Biochemist: This site mixes lysines, arginines and acidic residues with hydrophobic patches. How does a binder cover such a surface without burying a charge unpaired? The target is a bacterial bacteriocin-protection protein of the YdeI/OmpD-associated family.

Its sequence is: MIATDKFEKIEIESSEDLRNWLTQNYLNTNSFWLITFKKSELKYVSRWDVLDELLCFGWIDGIRRKLDDKRTMQLISRRKVEHWAKSYKERVEKLIDEDKMHESGLKSIADSKLNGMWNFMDDVDNLIIPKDLKMALMQKTEAFDFFNTINDSSKRFVLRWLKIAKTEKTRQKRINQLVELSAKGEKLKGS

The starting 64-residue minibinder is: MSELKKKILKFAKLMGIPEEDLAFFAEDDDYTEDDAMDYLKSIKRVASEFLTEEEIKEGWREVQ

Here is the predicted structure of the unmutated complex.
């Protein structure tokens, strides 16, 4: 059982409150429940304002939970070694242009570029068919044609599924499965 | 509910995340693929405070 109730709670009434807390706490390696007021309340803080402050300091948002009728809470922590969503990259680029980034947020981006996570999903995000998949699909003409007809969401799901394979053996198994399904005109389950 | 979302919820339950922590994600029908992947990363982050990297990898593999 993962005991998420053990995490400390912090409550804010503005994005400035969050920035002040992060200024004092950005090096803390613990996870925290960030409590915010819902949109119906005067003290409302949007999740986008929260995200922008977190990104400024190299932190990241996480799972959300209802606290009560007026408040929600969201898990926040330092970003770990993990890939970047395209929208998050776009947000930090804007924050850099606006000169809002704290040095710890800039370091987080630099570290992600060095460890490979900044660009890790670029090919998936751009729907680039990797050479090994393309070659395998082209072994069966109907498989390649079918794959090119599925929508972008289904393509991205497949490409991501292949990208996260940890071994070449697993990757080849997944490619073979996809080719067989595509030759039958079937999408990968869940795509 | 998409198959990706179903797999993520199944994974979170397998990792032992309380159902009350998952209700917000489970009820949200307007999520994007990026939102779903962000939830998966968030689940892995919190799980890493309690489980080894190998246990987390095995859990995700199990729900595929």
């Amino acid at each position: 059982m993962i005991a998420t109730d053990k995490f400390e709670k912090i409550e804010i009434e503005s994005s400035e409150d969050l920035r002040n807390w992060l200024t004092q706490n950005y090096l803390n390696t613990n996870s925290f429940w960030l409590i915010t007021f819902k949109k119906s309340e005067l003290k409302y803080v949007s999740r986008w304002d929260v995200l922008d402050e977190l990104l400024c300091f190299g932190w990241i948002d996480g799972i959300r939970r209802k606290l009560d009728d007026k408040r929600t809470m969201q898990l926040i922590s330092r970003r770990k070694v993990e890939h970047w969503a395209k929208s998050y990259k776009e947000r930090v680029e804007k924050l850099i242009d606006e000169d809002k980034m704290h040095e710890s947020g800039l370091k987080s981006i630099a570290d992600s570029k060095l460890n490979g996570m900044w660009n890790f999903m670029d090919d998936v995000d751009n729907l680039i068919i990797p050479k090994d998949l393309k070659m395998a699909l082209m072994q069966k003409t109907e498989a390649f044609d079918f794959f090119n007809t599925i929508n972008d969401s289904s393509k991205r799901f497949v490409l991501r599924w292949l990208k996260i394979a940890k071994t070449e053996k697993t990757r080849q198994k997944r490619i073979n499965q996809l080719v067989e399904l595509s030759a039958k005109g079937e999408k990968l389950k869940g795509s | 509910m998409s198959e990706l979302k179903k797999k993520i919820l199944k994974f979170a339950k397998l990792m032992g995340i309380p159902e009350e922590d998952l209700a917000f994600f489970a009820e949200d029908d307007d999520y994007t693929e990026d939102d779903a992947m962000d939830y998966l990363k968030s689940i892995k982050r919190v799980a890493s405070e309690f489980l080894t990297e190998e246990e987390i990898k095995e859990g995700w593999r199990e729900v595929q």

Structural biologist: That depends on what each side chain faces. Every structure and binding effect here is a computational prediction, not a measurement.

Biochemist: Would one anticipate lower predicted affinity from a binder carrying p.Glu3Ala and p.Glu33Arg?

Structural biologist: Yes, much weaker binding is predicted. Originally, Glu3 in helix 1 rests against target Gly190, and Glu33 in helix 3 forms a salt bridge with target Arg160. The variant has no reliable placement. Arginine facing arginine plausibly repels, but either edit could contribute.

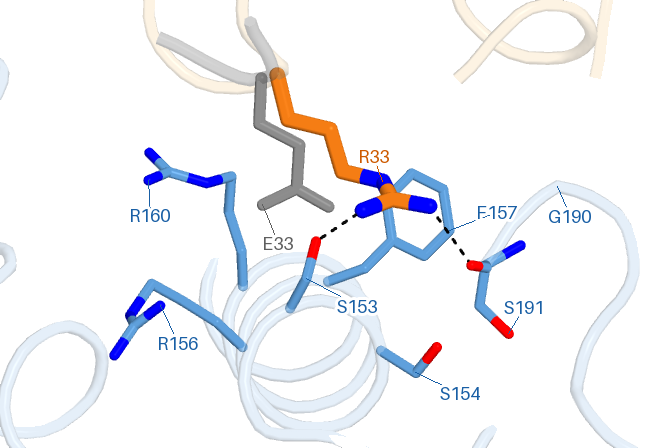
The p.Glu33Arg edit near target Phe157 and Arg160, with the old side chain gray, the new one orange and target residues blue. Dashes in these pictures mark polar contacts in a single prediction; the text follows the consensus of the predictions, so the two can differ.

Biochemist: Might the p.Ser48Pro variant be expected to bind more poorly?

Structural biologist: Yes, far poorer binding is expected. Binder Ser48 only grazes target Lys80, yet the variant cannot be placed confidently. Proline lacks a backbone amide hydrogen and probably disrupts helix 3.

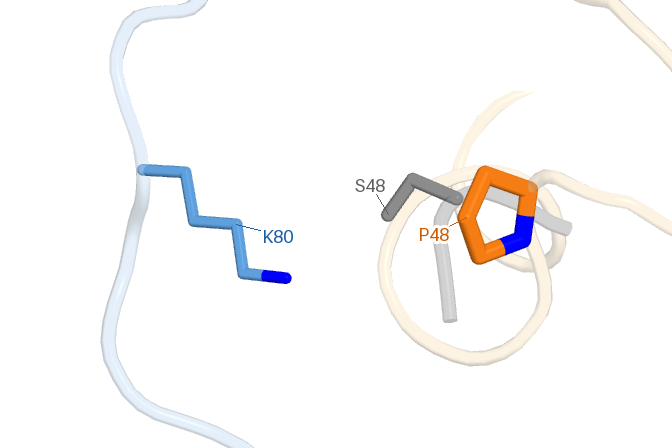
The p.Ser48Pro edit beside target Lys80.

Biochemist: Are p.Glu20Thr and p.Glu49Gln predicted to make the binder stick better?

Structural biologist: No, predicted binding worsens. Glu20 in helix 2 pairs with target Arg65, despite target Asp5 nearby, while Glu49 in helix 3 touches target Phe7 and hydrogen-bonds to target Ser31. The new contacts are uncertain. Losing the salt bridge may matter, but neither edit is isolated.

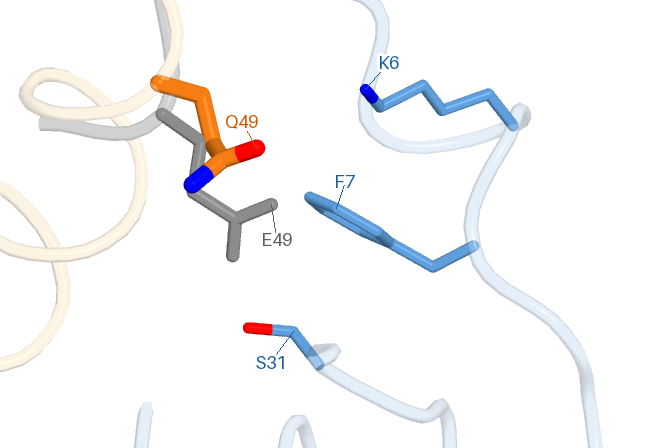
The p.Glu49Gln edit, overlaid on the earlier pose, near target Lys6, Phe7 and Ser31.

Biochemist: Is p.Asp21Leu a predicted gain-of-affinity edit?

Structural biologist: No, predicted affinity falls sharply. Asp21 in helix 2 lies against target Trp33, hydrogen-bonds to target Thr4 and pairs with target Arg65. Leucine's side chain can make neither polar interaction, which may explain why no convincing complex emerges.

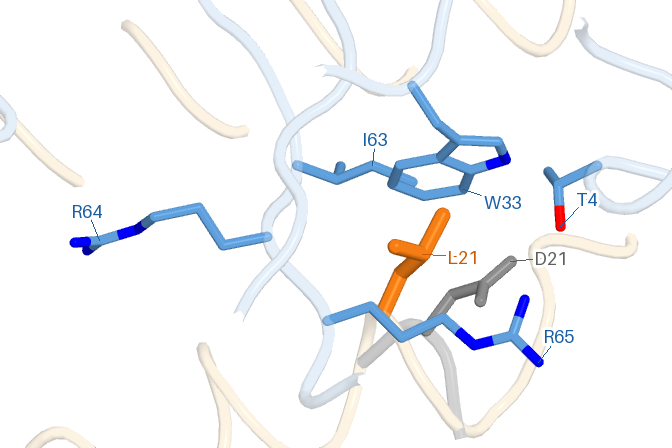
The p.Asp21Leu edit, overlaid on the earlier pose, near target Thr4, Trp33 and Arg65.

Biochemist: Would the p.Pro18Met variant be expected to bind less well than the running best?

Structural biologist: Yes, far weaker binding is predicted. This binder loop proline only brushes target Met1, Ile2 and Thr4, and the variant's placement is unclear. Contacts don't explain the loss; perhaps proline holds the loop in shape.

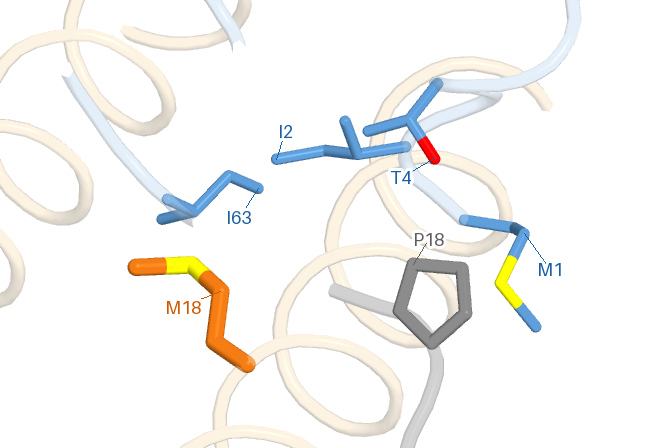
The p.Pro18Met edit, overlaid on the earlier pose, near target Met1, Ile2 and Thr4.

Biochemist: Might p.Glu33Gln with p.Met37Ser be expected to bind more poorly?

Structural biologist: Yes, poorer binding is expected. Both original helix 3 residues engage target Arg160, glutamate through charge and methionine through packing. Neutral glutamine and small serine could weaken that grip, though the new arrangement is unresolved.

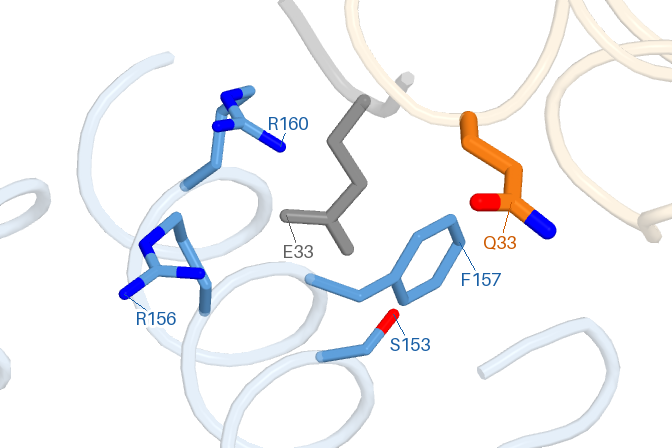
The p.Glu33Gln edit, overlaid on the earlier pose, near target Phe157 and Arg160.

Biochemist: Does p.Pro18Phe make the modelled binder stick better?

Structural biologist: No, modelled binding is worse. Proline's glancing contact with the target's amino terminus gives way to an uncertain pose. Both methionine and phenylalanine fare worse, suggesting that loop geometry matters more here than hydrophobic bulk.

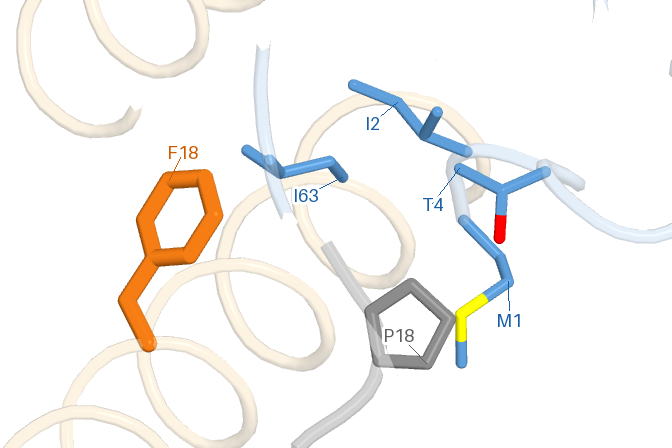
The p.Pro18Phe edit, overlaid on the earlier pose, near target Met1, Ile2 and Thr4.

Biochemist: Do p.Glu33Arg and p.Met37Ile together raise predicted affinity?

Structural biologist: No, computed affinity drops greatly. Both original residues contact target Arg160, and their replacements cannot be located reliably. Every variant removing the acid at binder position 33 suffers, which implicates its salt bridge, although each carries a second edit.

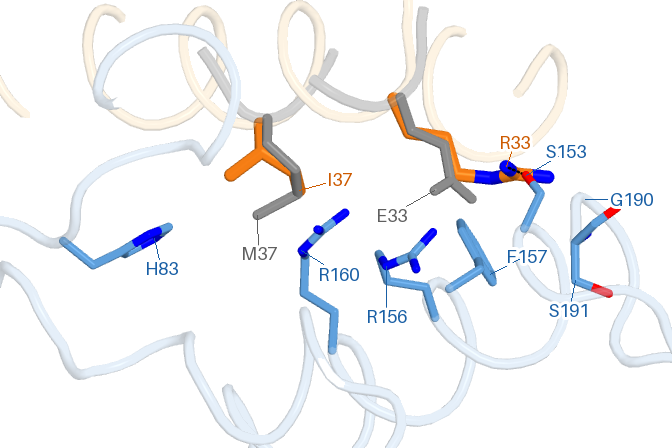
The p.Glu33Arg and p.Met37Ile edits with target His83, Phe157 and Arg160.

Biochemist: Would one anticipate lower computed affinity with p.Lys41Gln?

Structural biologist: No, better binding is predicted, and it replaces the starting design as the running best. Lys41 in helix 3 sits near the like charge of target Arg79. Glutamine keeps the packing against target Glu82 and His83 and the hydrogen bond to that histidine's backbone, adding one to its side chain. That bond and reduced repulsion plausibly outweigh losses elsewhere: binder Ser42's hydrogen bond to target Ile63, and binder Arg45's packing against target Glu82.

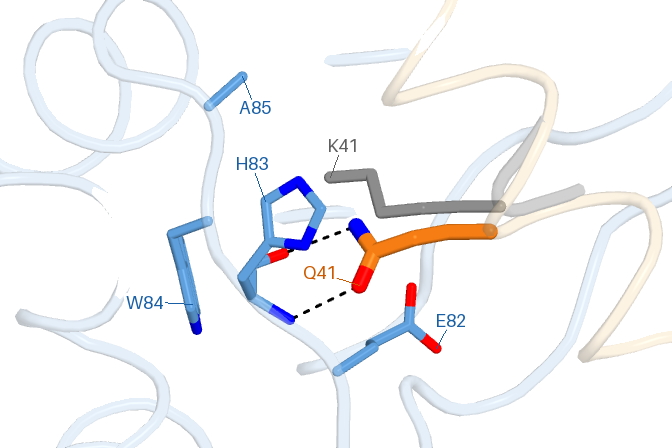
The p.Lys41Gln edit beside target Glu82 and His83.

Biochemist: Might p.Asp38Ile be expected to bind more poorly?

Structural biologist: No, predicted binding is similar, so it isn't kept. Asp38 in helix 3 scarcely reaches target Ala85 and Tyr88, whereas isoleucine settles against target Asp61 and Tyr88. Binder Asp34 also gains contacts, but binder Met37, Gln41 and Arg45 each lose packing, possibly cancelling the benefit.

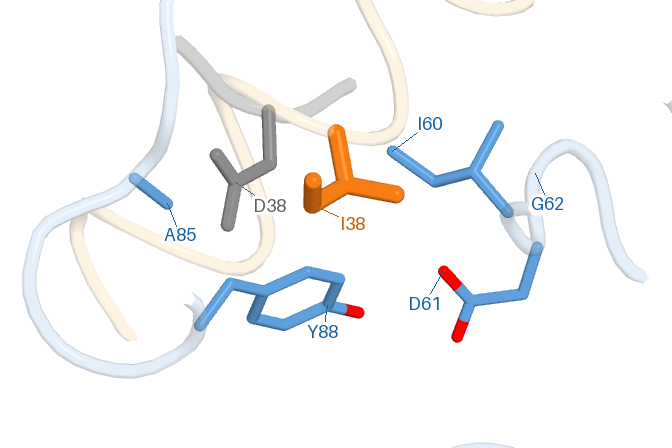
The p.Asp38Ile edit with target Asp61, Ala85 and Tyr88.

Biochemist: Are p.Val46Tyr and p.Gln64Arg expected to make the binder stick better?

Structural biologist: No, predicted binding is far worse. Val46 in helix 3 nestles against target Phe7 and Leu75, and the binder's terminal Gln64 hydrogen-bonds to target Arg174. No dependable pose remains. Tyrosine may crowd the hydrophobic patch, the new arginine may repel Arg174, or both.

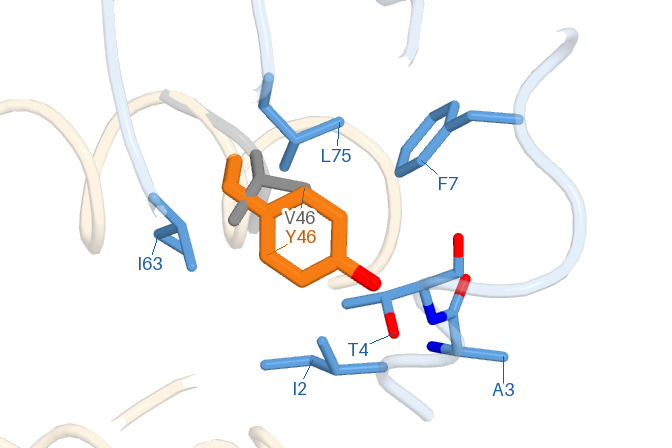
The p.Val46Tyr edit near target Phe7 and Leu75.

Biochemist: Is p.Phe24Ile with p.Asp34Glu a predicted gain-of-affinity pair?

Structural biologist: Yes, predicted affinity improves, and both join the running best. In helix 2, isoleucine retains phenylalanine's contact with target Arg64 and Arg65 but not Lys66. In helix 3, Asp34 pairs with target Arg160 but lies near target Asp125, another acid. The longer glutamate instead touches target Ala85 and hydrogen-bonds to the target's Lys86 and Ser87 backbone and Ser87 hydroxyl. This variant alone cannot apportion credit.

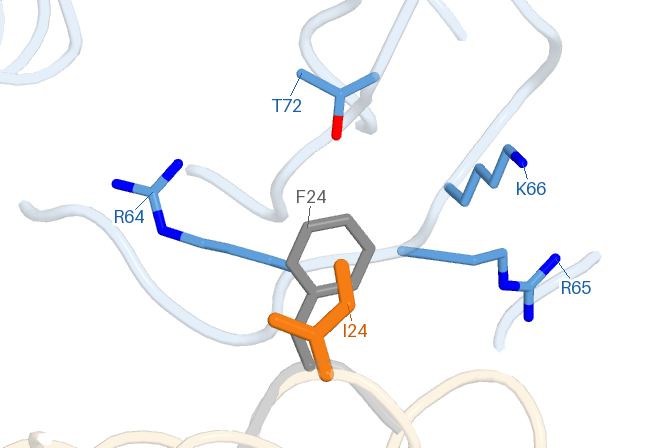
The p.Phe24Ile edit beside target Arg64, Arg65 and Lys66.

Biochemist: Would the p.Arg45Glu variant be expected to bind less well?

Structural biologist: Yes, weaker binding is predicted. Arg45 in helix 3 pairs with target Glu82 and hydrogen-bonds to target Asp61's backbone. Glutamate instead pairs with target Arg79 and bonds to target Lys80's backbone. The binder shifts, and its Gly16 and Ile17 lose hold of target Ile2. The new contacts apparently don't repay that rearrangement.

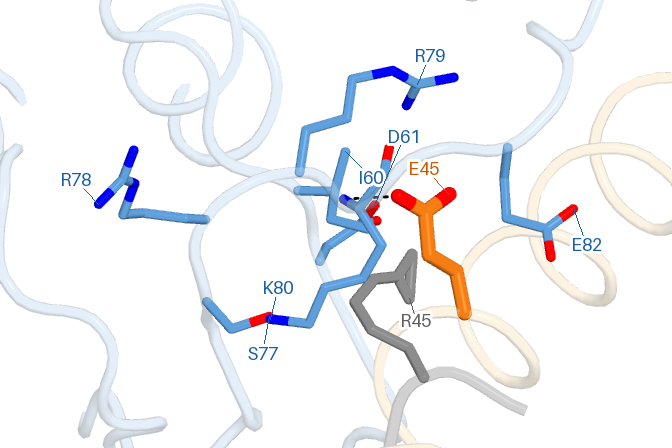
The p.Arg45Glu edit among target Asp61, Arg79, Lys80 and Glu82.

Biochemist: Might the reversion p.Glu34Asp be expected to bind more poorly?

Structural biologist: No, similar binding is expected, and Glu34 stays. Aspartate trades the contacts with target Ala85, Lys86 and Ser87 for a salt bridge to target Arg160. The exchange looks even, suggesting that p.Phe24Ile supplies much of the pair's gain, though its contacts don't show why.

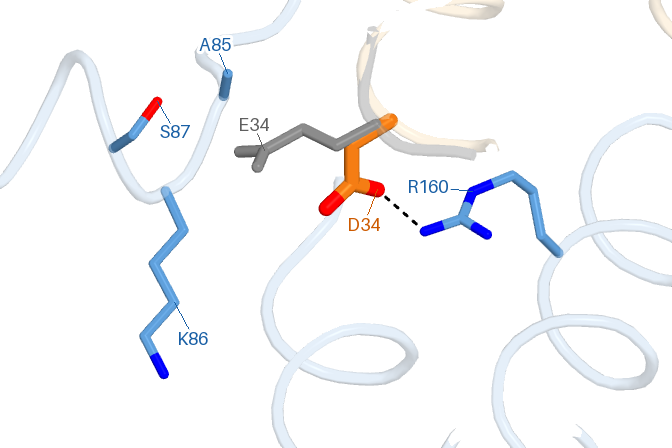
The p.Glu34Asp edit with target Ala85, Lys86, Ser87 and Arg160.

Biochemist: Is p.Leu4Trp predicted to make the binder stick better?

Structural biologist: No, modelled binding stays roughly level, so leucine remains. In the running best, Leu4 in helix 1 has no persistent target contact. Tryptophan reaches target Phe157, Trp161 and Ile164, but binder Lys44 now approaches target Lys166, and repulsion may offset the added packing.

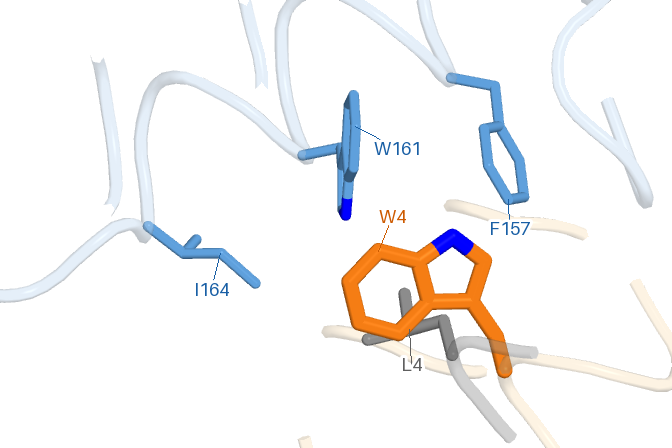
The p.Leu4Trp edit near target Phe157, Trp161 and Ile164.

Biochemist: Is p.Asp38Ile a predicted gain-of-affinity edit with Ile24 and Glu34 in the binder?

Structural biologist: Yes, predicted affinity improves, and it is kept. Where aspartate skims target Ala85 and Tyr88, isoleucine sits against both, a nonpolar match for a methyl group and an aromatic ring. Binder Gln41 loses packing with target Glu82, and binder Ser48 a hydrogen bond to target Lys80. The packing losses that accompany this edit in the earlier background don't recur, which may explain the different outcome.

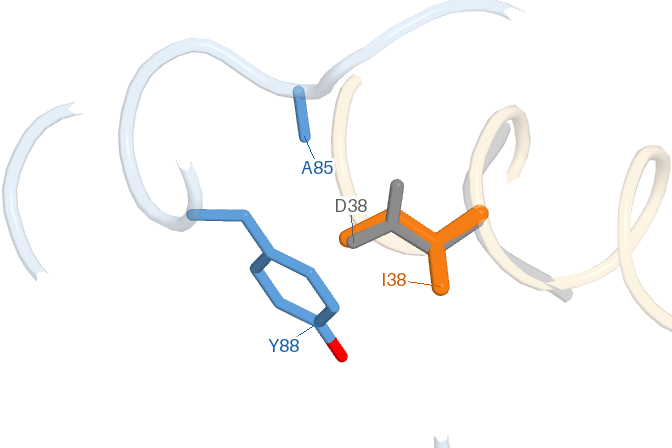
The p.Asp38Ile edit beside target Ala85 and Tyr88.

Biochemist: Which design is best overall?

Structural biologist: The one combining p.Phe24Ile, p.Asp34Glu, p.Asp38Ile and p.Lys41Gln. It is predicted to bind far better than the start, with a confidently modelled interface.

Its sequence is: MSELKKKILKFAKLMGIPEEDLAIFAEDDDYTEEDAMIYLQSIKRVASEFLTEEEIKEGWREVQ

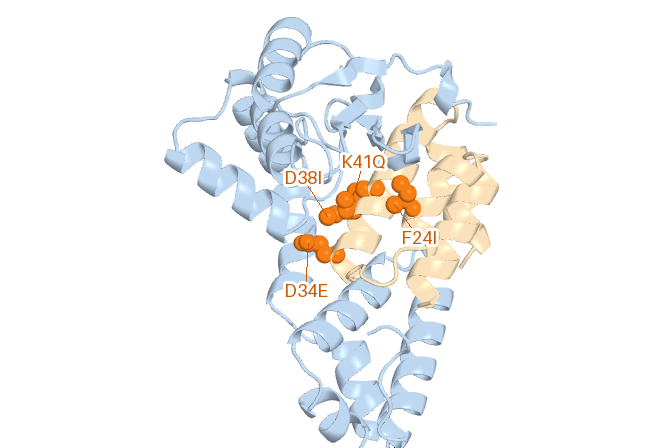
The whole final complex, target pale blue and binder pale orange, with side chains that differ from the start as orange spheres.

Biochemist: What does this target want from a binder?

Structural biologist: The predictions favor an interface carried by helix 3 and supported by helix 2. They favor matched charges: binder Asp21 with target Arg65, binder Arg45 with target Glu82, and probably binder Glu33 with target Arg160. Binder position 41 prefers neutral, polar glutamine to lysine, while either acid serves at 34. Isoleucine appears to suit 24 and, alongside Ile24 and Glu34, suits 38. Binder Val46 and Phe50 provide hydrophobic cover around target Phe7.

The predictions disfavor replacing the binder's loop proline at 18 with a bulky hydrophobe, putting proline at 48, or stripping or reversing those matched charges. Tyrosine at 46 with arginine at 64 is also best avoided. Extra contact alone, as with tryptophan at 4, need not improve predicted binding.